The binding site on this target, an MPN domain-containing protein from Chloroflexota, poses a problem of mixed chemistry. Nonpolar side chains lie among hydroxyl groups, accessible backbone and charges of both signs, so a binder has to cover the greasy parts while leaving the polar groups with suitable partners. Nothing here is measured in a laboratory: every structure and every outcome is a computed prediction.

Target sequence: MTGPPEEQLILTAGQVAEMVTHAWAEHPNEACGILGGRDGRAEKVYPLPNTERSSVRYLAEPQAQLEAMLEIEERGWKIVAIYHSHPHSPAYPSFTDVEMACYPESLYLIISLAEREKPVLRAFRIHIENESEGETETEVEIGQIEEVKVRVEE

Starting design, a 93-residue minibinder: MSAYEYLKKVLTGSPAAIEELKSLSDEEFNEIMEELIDEIEEILSGGGSRRRRKAEAEEKFDVVNIALQYVPYDRLSRKLIRRLRRILRELMQ

The binder meets the site mainly through helix 4, helix 5 and the loop between them. Helix 4 runs past target V56, R57 and the stretch from H86 to T96, while helix 5 faces target F95, T96, E99 and the region around I142. Each variant is made from the baseline, the best design so far, and compared with it. All mutations are in the binder.

The first variant carries L88E, replacing a helix 5 leucine that packs against target T96 and E99. It comes out behind in the prediction, and the baseline stands. The complex has no reliable modelled arrangement, so new contacts cannot be assigned. A plausible cause is that the mutation removes nonpolar packing and brings a negative charge close to target E99.

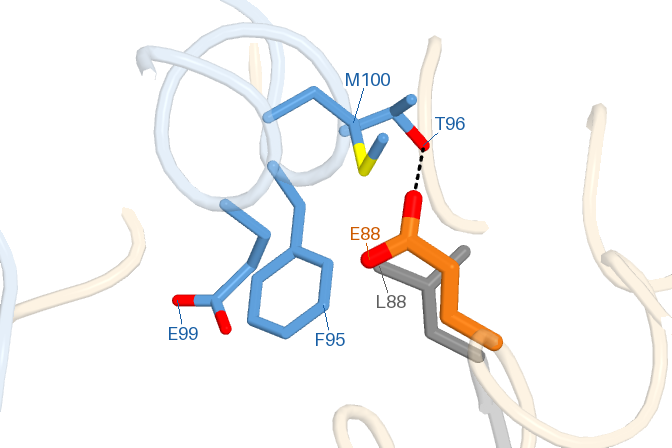
L88E near target F95, T96, E99 and M100, with the old side chain in gray, the new one in orange and target residues in blue. Throughout, dashed lines are the polar contacts of just the one model drawn; some don't hold up in repeat predictions, and the text doesn't count them.

L68T changes a helix 4 leucine that rests on target F95. It is predicted to improve binding greatly and becomes the baseline. The threonine still packs on target F95 and also hydrogen bonds to its backbone. Binder N65 gains a hydrogen bond to target S94, while binder Q69 and R78 lose their bonds to the target backbone. Threonine probably suits this spot because it offers both a methyl group and a hydroxyl where an aromatic ring adjoins polar main chain.

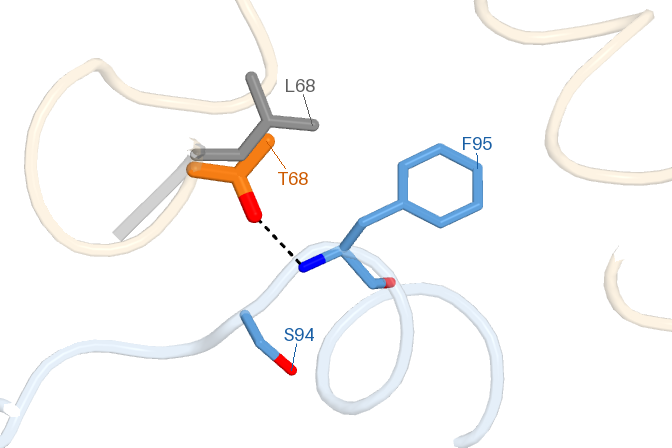
L68T beside target S94 and F95.

D62E lengthens an acidic side chain on helix 4 that lies against target V56. The predicted binding is essentially unchanged, and the mutation is not kept. Glutamate makes the same contact with the same charge, which suggests that the position has room for an extra methylene but no use for it.

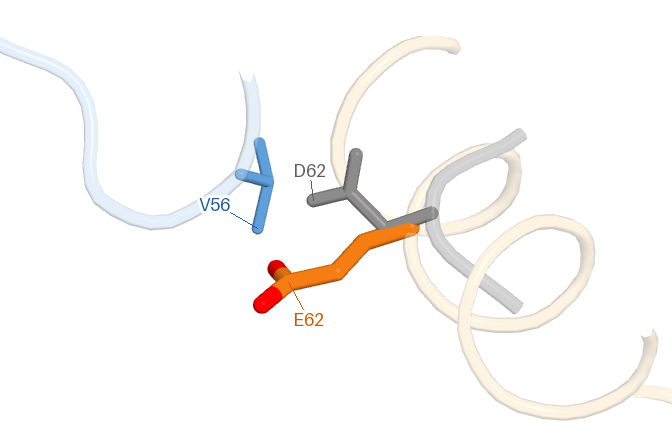
D62E beside target V56.

I81L and L84E are made together on helix 5, where I81 grazes target F95 and I142 and L84 packs against F95. The pair comes out far behind in the prediction and is discarded. Both new side chains contact target F95. A carboxylate against a phenyl ring is the likelier problem, since it would give up water without gaining a polar partner, but neither mutation is tested alone.

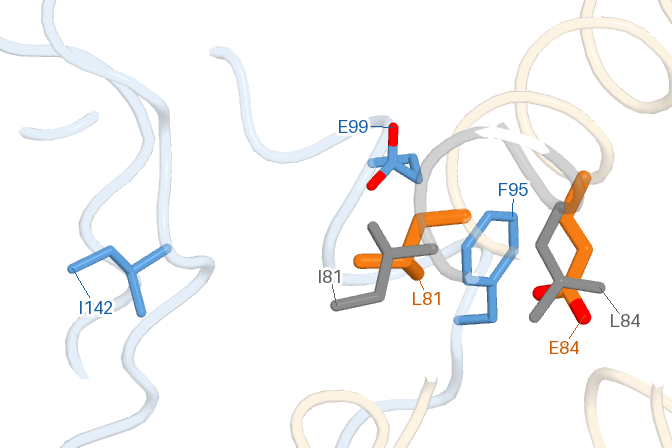
I81L and L84E with target F95, E99 and I142.

Q69R replaces a helix 4 glutamine that packs on target H86, P90 and S94 and hydrogen bonds to S89. This mutation is predicted to be advantageous and joins L68T in the baseline. Arginine retains the contacts with target H86, S89 and S94, and adds a salt bridge to E30 and a hydrogen bond to the V56 backbone. Elsewhere, binder T68 now touches target S94 and binder L88 touches target M100. The longer, positively charged side chain appears to reach partners that glutamine cannot.

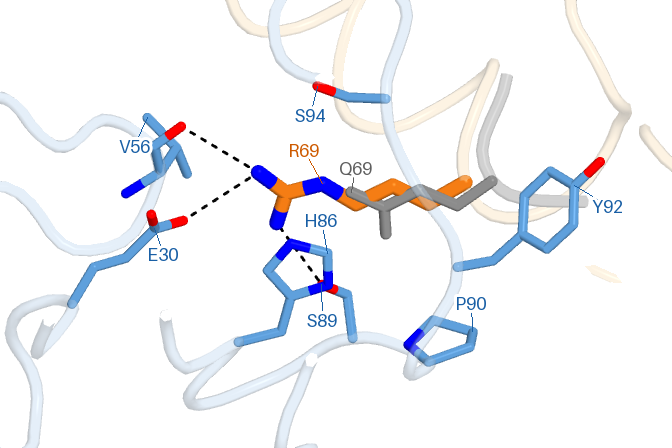
Q69R among target E30, V56, H86, S89, P90, Y92 and S94.

The next variant combines D62Y and L88Y. In the baseline, D62 packs on target V56 and pairs with R57, while L88 lies against target T96, E99 and M100. The variant is predicted to impair binding severely and is dropped. Y62 only brushes target S55, and Y88 keeps target T96 and E99 but not M100. On helix 4, binder I66 and T68 lose packing, while binder R78 and R82 find new acidic partners in target E131 and E133. The bulky rings may displace the helices, although their separate effects are unknown.

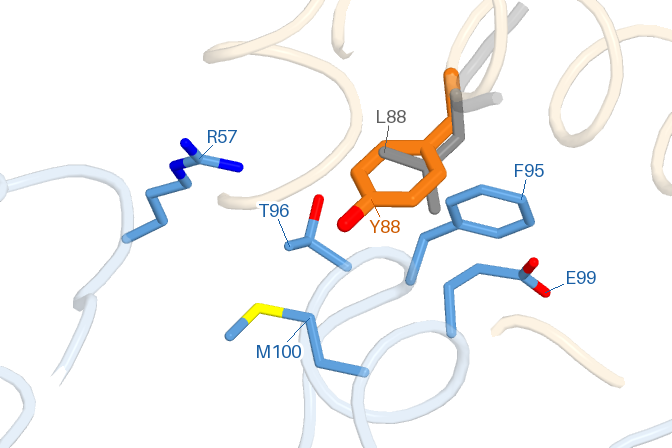
L88Y with target R57, F95, T96, E99 and M100.

N65D and Y73R are introduced together. N65, on helix 4, hydrogen bonds to target S94 and T96 and to the backbone of F95 and T96. Y73, in the loop, packs on target F95, V98 and G143 and bonds to the G143 backbone. The variant comes out ahead in the prediction, and both mutations enter the baseline. D65 keeps the hydrogen bonds to target T96 and forms a salt bridge with R57. R73 still packs on target F95 and V98, pairs with E99 and bonds to the backbone of F95 and I142. Each new charge meets an opposite one, a plausible source of the gain, but this comparison cannot divide the credit.

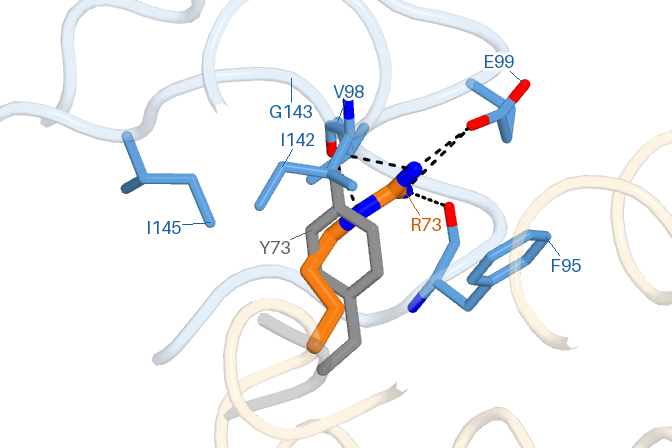
Y73R with target F95, V98, E99, I142, G143 and I145.

I66L and M92Q alter a helix 4 residue that packs on target V56 and a helix 5 residue that scarcely reaches target M100. The pair is predicted to be tolerated without benefit and is not retained. L66 leaves target V56 and skims S89, Q92 packs on target M100, and binder Y70 picks up target S89. The salt bridge from binder D65 to target R57 disappears, so the gains and losses may offset each other or may all be minor.

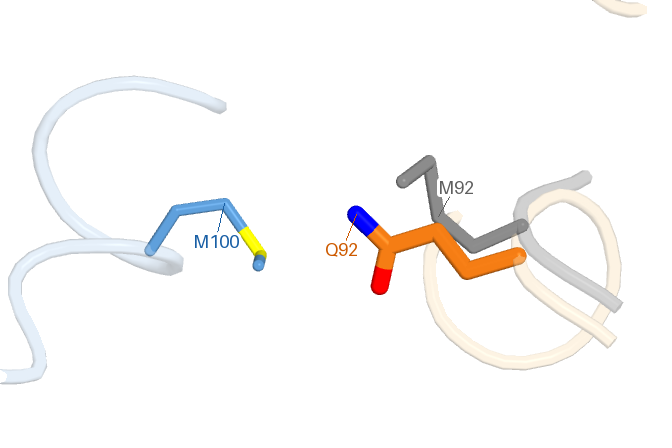
M92Q beside target M100.

R78K replaces a helix 5 arginine that packs against target E141 and forms a salt bridge with it. The variant finishes level in the prediction, so the arginine stays. Lysine makes only a glancing contact with target E139, and binder R85 loses its hydrogen bond to the target E141 backbone. These interactions seem to contribute little, as is common for charge pairs exposed to water.

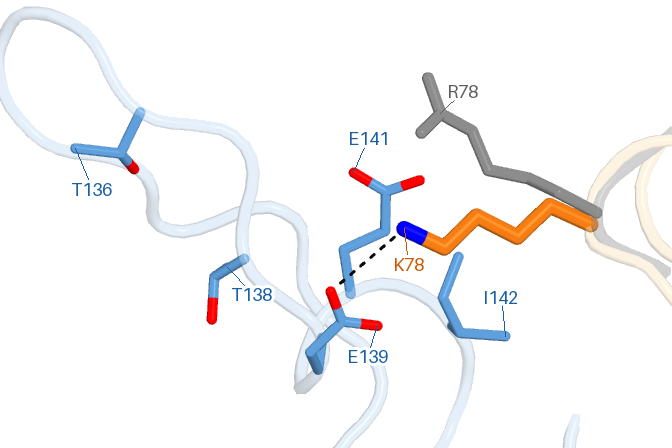
R78K near target T136, T138, E139, E141 and I142.

Another variant pairs T68N with R85N. T68 packs on target F95 and bonds to its backbone, while R85, on helix 5, packs and pairs with target E99 and bonds to the E141 backbone. The combination is predicted to be highly damaging and is set aside. Both asparagines keep the backbone hydrogen bonds, but the salt bridge from position 85 is gone. Binder R73 also loses its bonds to the target backbone, and binder L88 leaves target T96. The missing charge, the loss of threonine's branched shape, or both could be responsible.

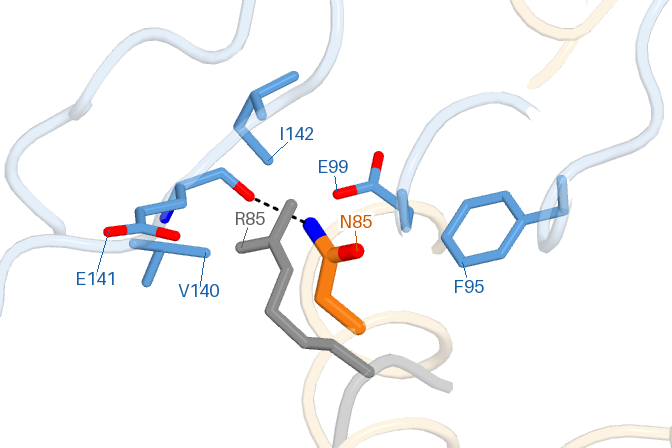
R85N with target F95, E99, V140, E141 and I142.

E58R is tried with R78K. E58, on helix 4, forms a salt bridge with target R57 but also sits near the like charge of target E52, and R78 pairs with target E141. Predicted binding hardly moves, and the baseline is unchanged. R58 lies against target R57 despite their shared charge, K78 rests on target V140, and binder D65 loses its bridge to R57. Position 58 may be indifferent because either charge finds a like-charged neighbor there.

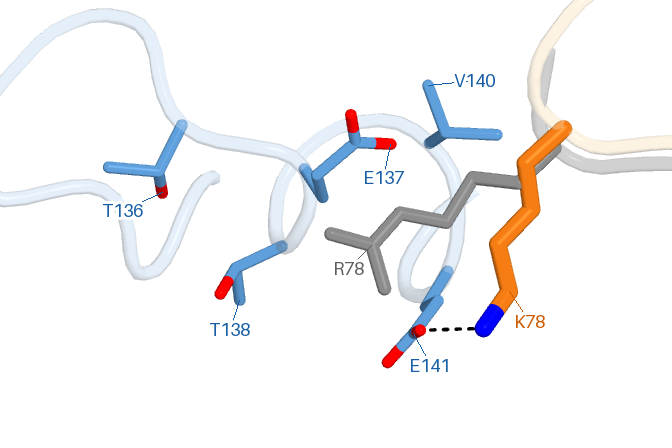
R78K near target T136, E137, T138, V140 and E141.

M92Q is then made alone, changing the methionine that just reaches target M100. It is predicted to be neutral and is not carried forward. Glutamine again packs on target M100, while binder R73 and R85 lose hydrogen bonds to the backbone of target I142 and E141, respectively. Closer contact at this end of helix 5 apparently brings no net return.

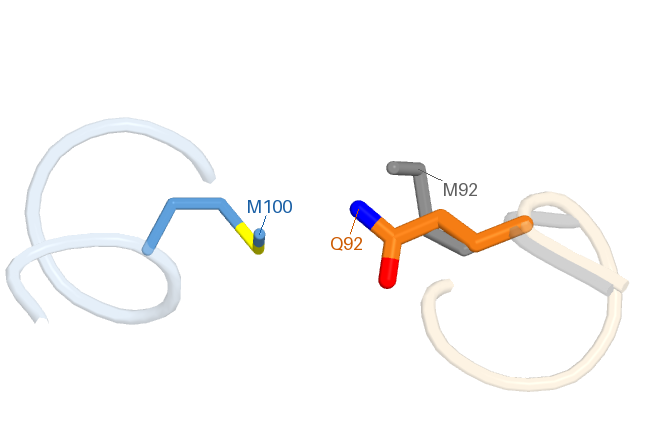
M92Q next to target M100.

D62W puts tryptophan in place of the aspartate that touches target V56 and pairs with R57. The mutation is predicted to impair binding, and aspartate is retained. The indole packs on target V56, R57 and T96, but position 62 can no longer form a salt bridge. Binder D65 loses its contacts with target R57 and S94, and binder P72 leaves target Y92. Since glutamate is tolerated here and both variants with an aromatic residue fall behind, the position probably favors a modest, acidic side chain over a large ring.

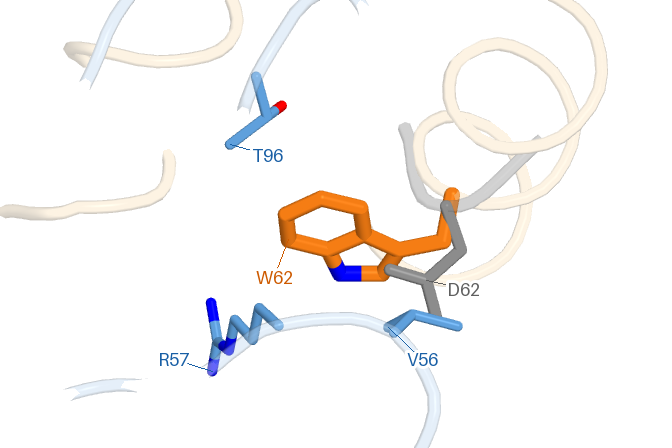
D62W against target V56, R57 and T96.

R73A truncates the loop arginine that packs on target F95 and V98, pairs with E99 and bonds to the backbone of F95 and I142. The change is predicted to be tolerated, with no gain, and R73 remains. Alanine keeps only the packing on target F95. The arginine's extensive network therefore seems dispensable, which hints that the earlier gain owes more to N65D, or to removing the tyrosine, than to the arginine itself.

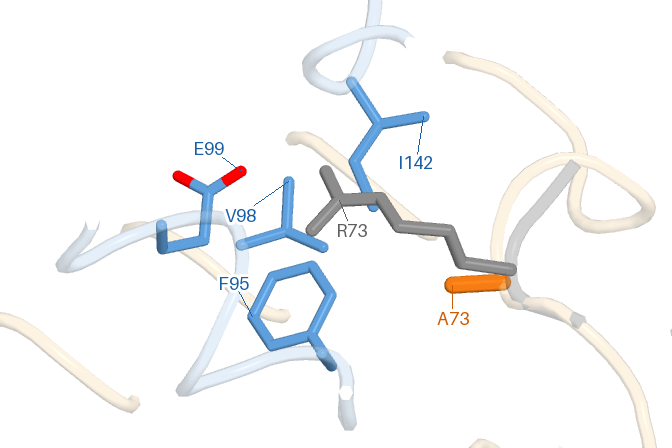
R73A with target F95, V98, E99 and I142.

I66L and R78K are combined, altering the residues that contact target V56 and E141, respectively. The prediction places this variant alongside the baseline, and it is not adopted. L66 again only skims target S89, K78 now lies on target I142, and binder T68 gains contact with target S94. The lysine settles somewhere different in each variant, suggesting a loosely defined edge of the interface.

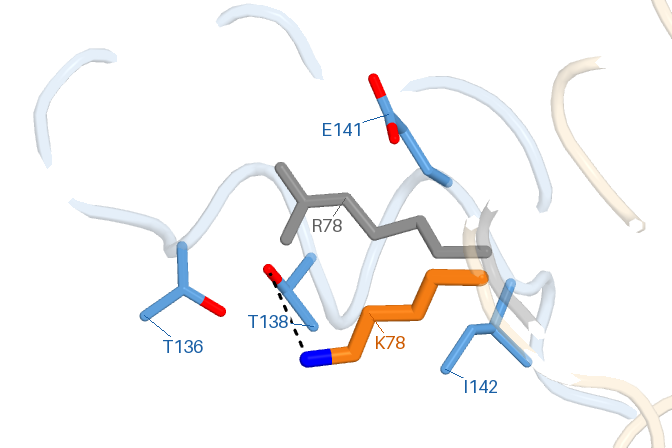
R78K near target T136, T138, E141 and I142.

D65Q is paired with R73V. D65 bridges to target R57, packs on S94 and T96 and hydrogen bonds to the T96 side chain and backbone, while R73 contacts target F95, V98, E99 and I142. The variant falls far behind in the prediction and is discarded. Q65 still bonds to target S94 and T96 but lacks the salt bridge and the backbone bond, and V73 packs on target F95 and I142. Because alanine is tolerated at position 73, suspicion falls on the longer, neutral glutamine, though the branched valine is not excluded. Loss of the bridge alone is an unlikely explanation, as other variants lose it without penalty.

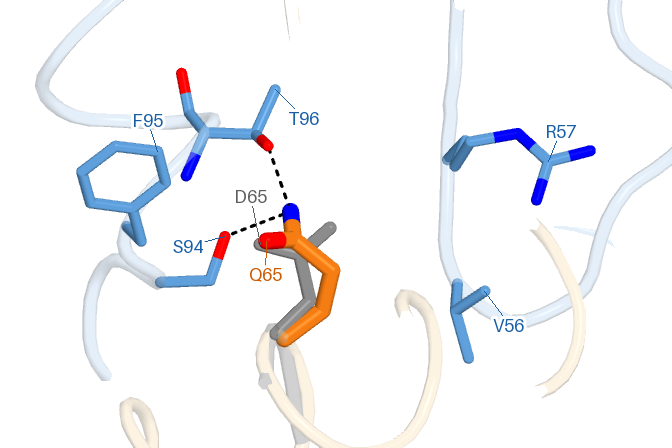
D65Q with target V56, R57, S94, F95 and T96.

S45A changes a helix 3 serine that has no persistent contact with the target. It leaves predicted binding about the same and is not kept. Alanine makes no lasting contact either, consistent with a position outside the interface.

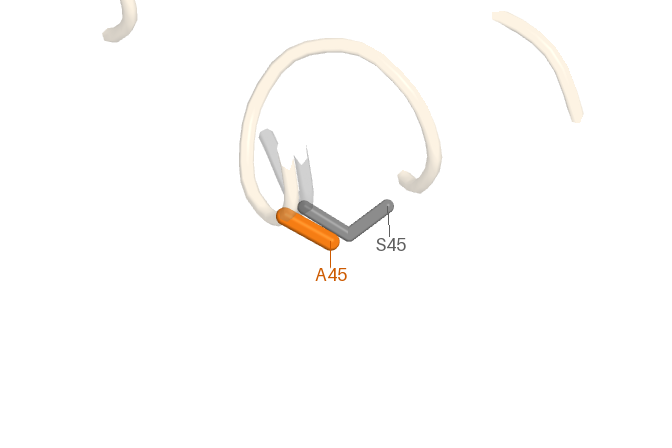
S45A, with no target residue close enough to be drawn.

E58R and I66L together replace the glutamate between target E52 and R57 and the isoleucine on target V56. The variant comes out neither ahead nor behind in the prediction, and the baseline holds. R58 again sits against target R57, L66 brushes target S89, and binder Y70 gains contact with S89. Binder D65 once more loses its bridge to target R57, supporting the inference that this charge pair is not essential.

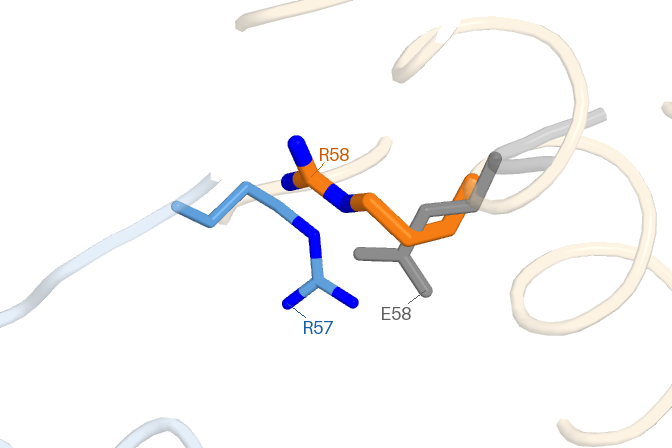
E58R beside target R57.

The best design overall carries N65D, L68T, Q69R and Y73R. It comes out far ahead of the starting design in the prediction, and its interface is modelled with confidence.

Final design: MSAYEYLKKVLTGSPAAIEELKSLSDEEFNEIMEELIDEIEEILSGGGSRRRRKAEAEEKFDVVDIATRYVPRDRLSRKLIRRLRRILRELMQ

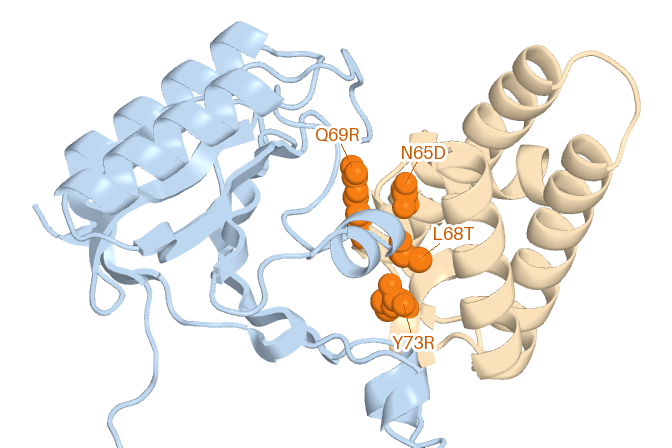
The final complex, with the target in pale blue, the binder in pale orange and the side chains that differ from the start as orange spheres.

The predictions favor a binder that surrounds target F95 with nonpolar side chains while satisfying the polar groups beside it. Binder F61, V64, I81, L84 and L88 supply the packing, and a small threonine at position 68 adds a hydrogen bond to the target backbone. Position 69 does better with a long, positive arginine that reaches target E30 and the V56 backbone. On less direct evidence, position 65 suits a short aspartate that bonds to target T96, and position 85 an arginine facing target E99. Position 62 accepts either acid beside target V56 and R57, while positions 45, 58, 66, 78 and 92 tolerate the substitutions tried, and position 73 tolerates alanine.

The predictions argue against an acid at position 88 and a large ring at position 62. With less certainty, because the mutations come in pairs, they also disfavor a charge against target F95 at position 84, glutamine at position 65, tyrosine at position 88 and asparagine at position 68 or 85. Well-matched chemistry around target S94, F95 and T96 and toward E30 appears to count for more than additional contacts at the rim.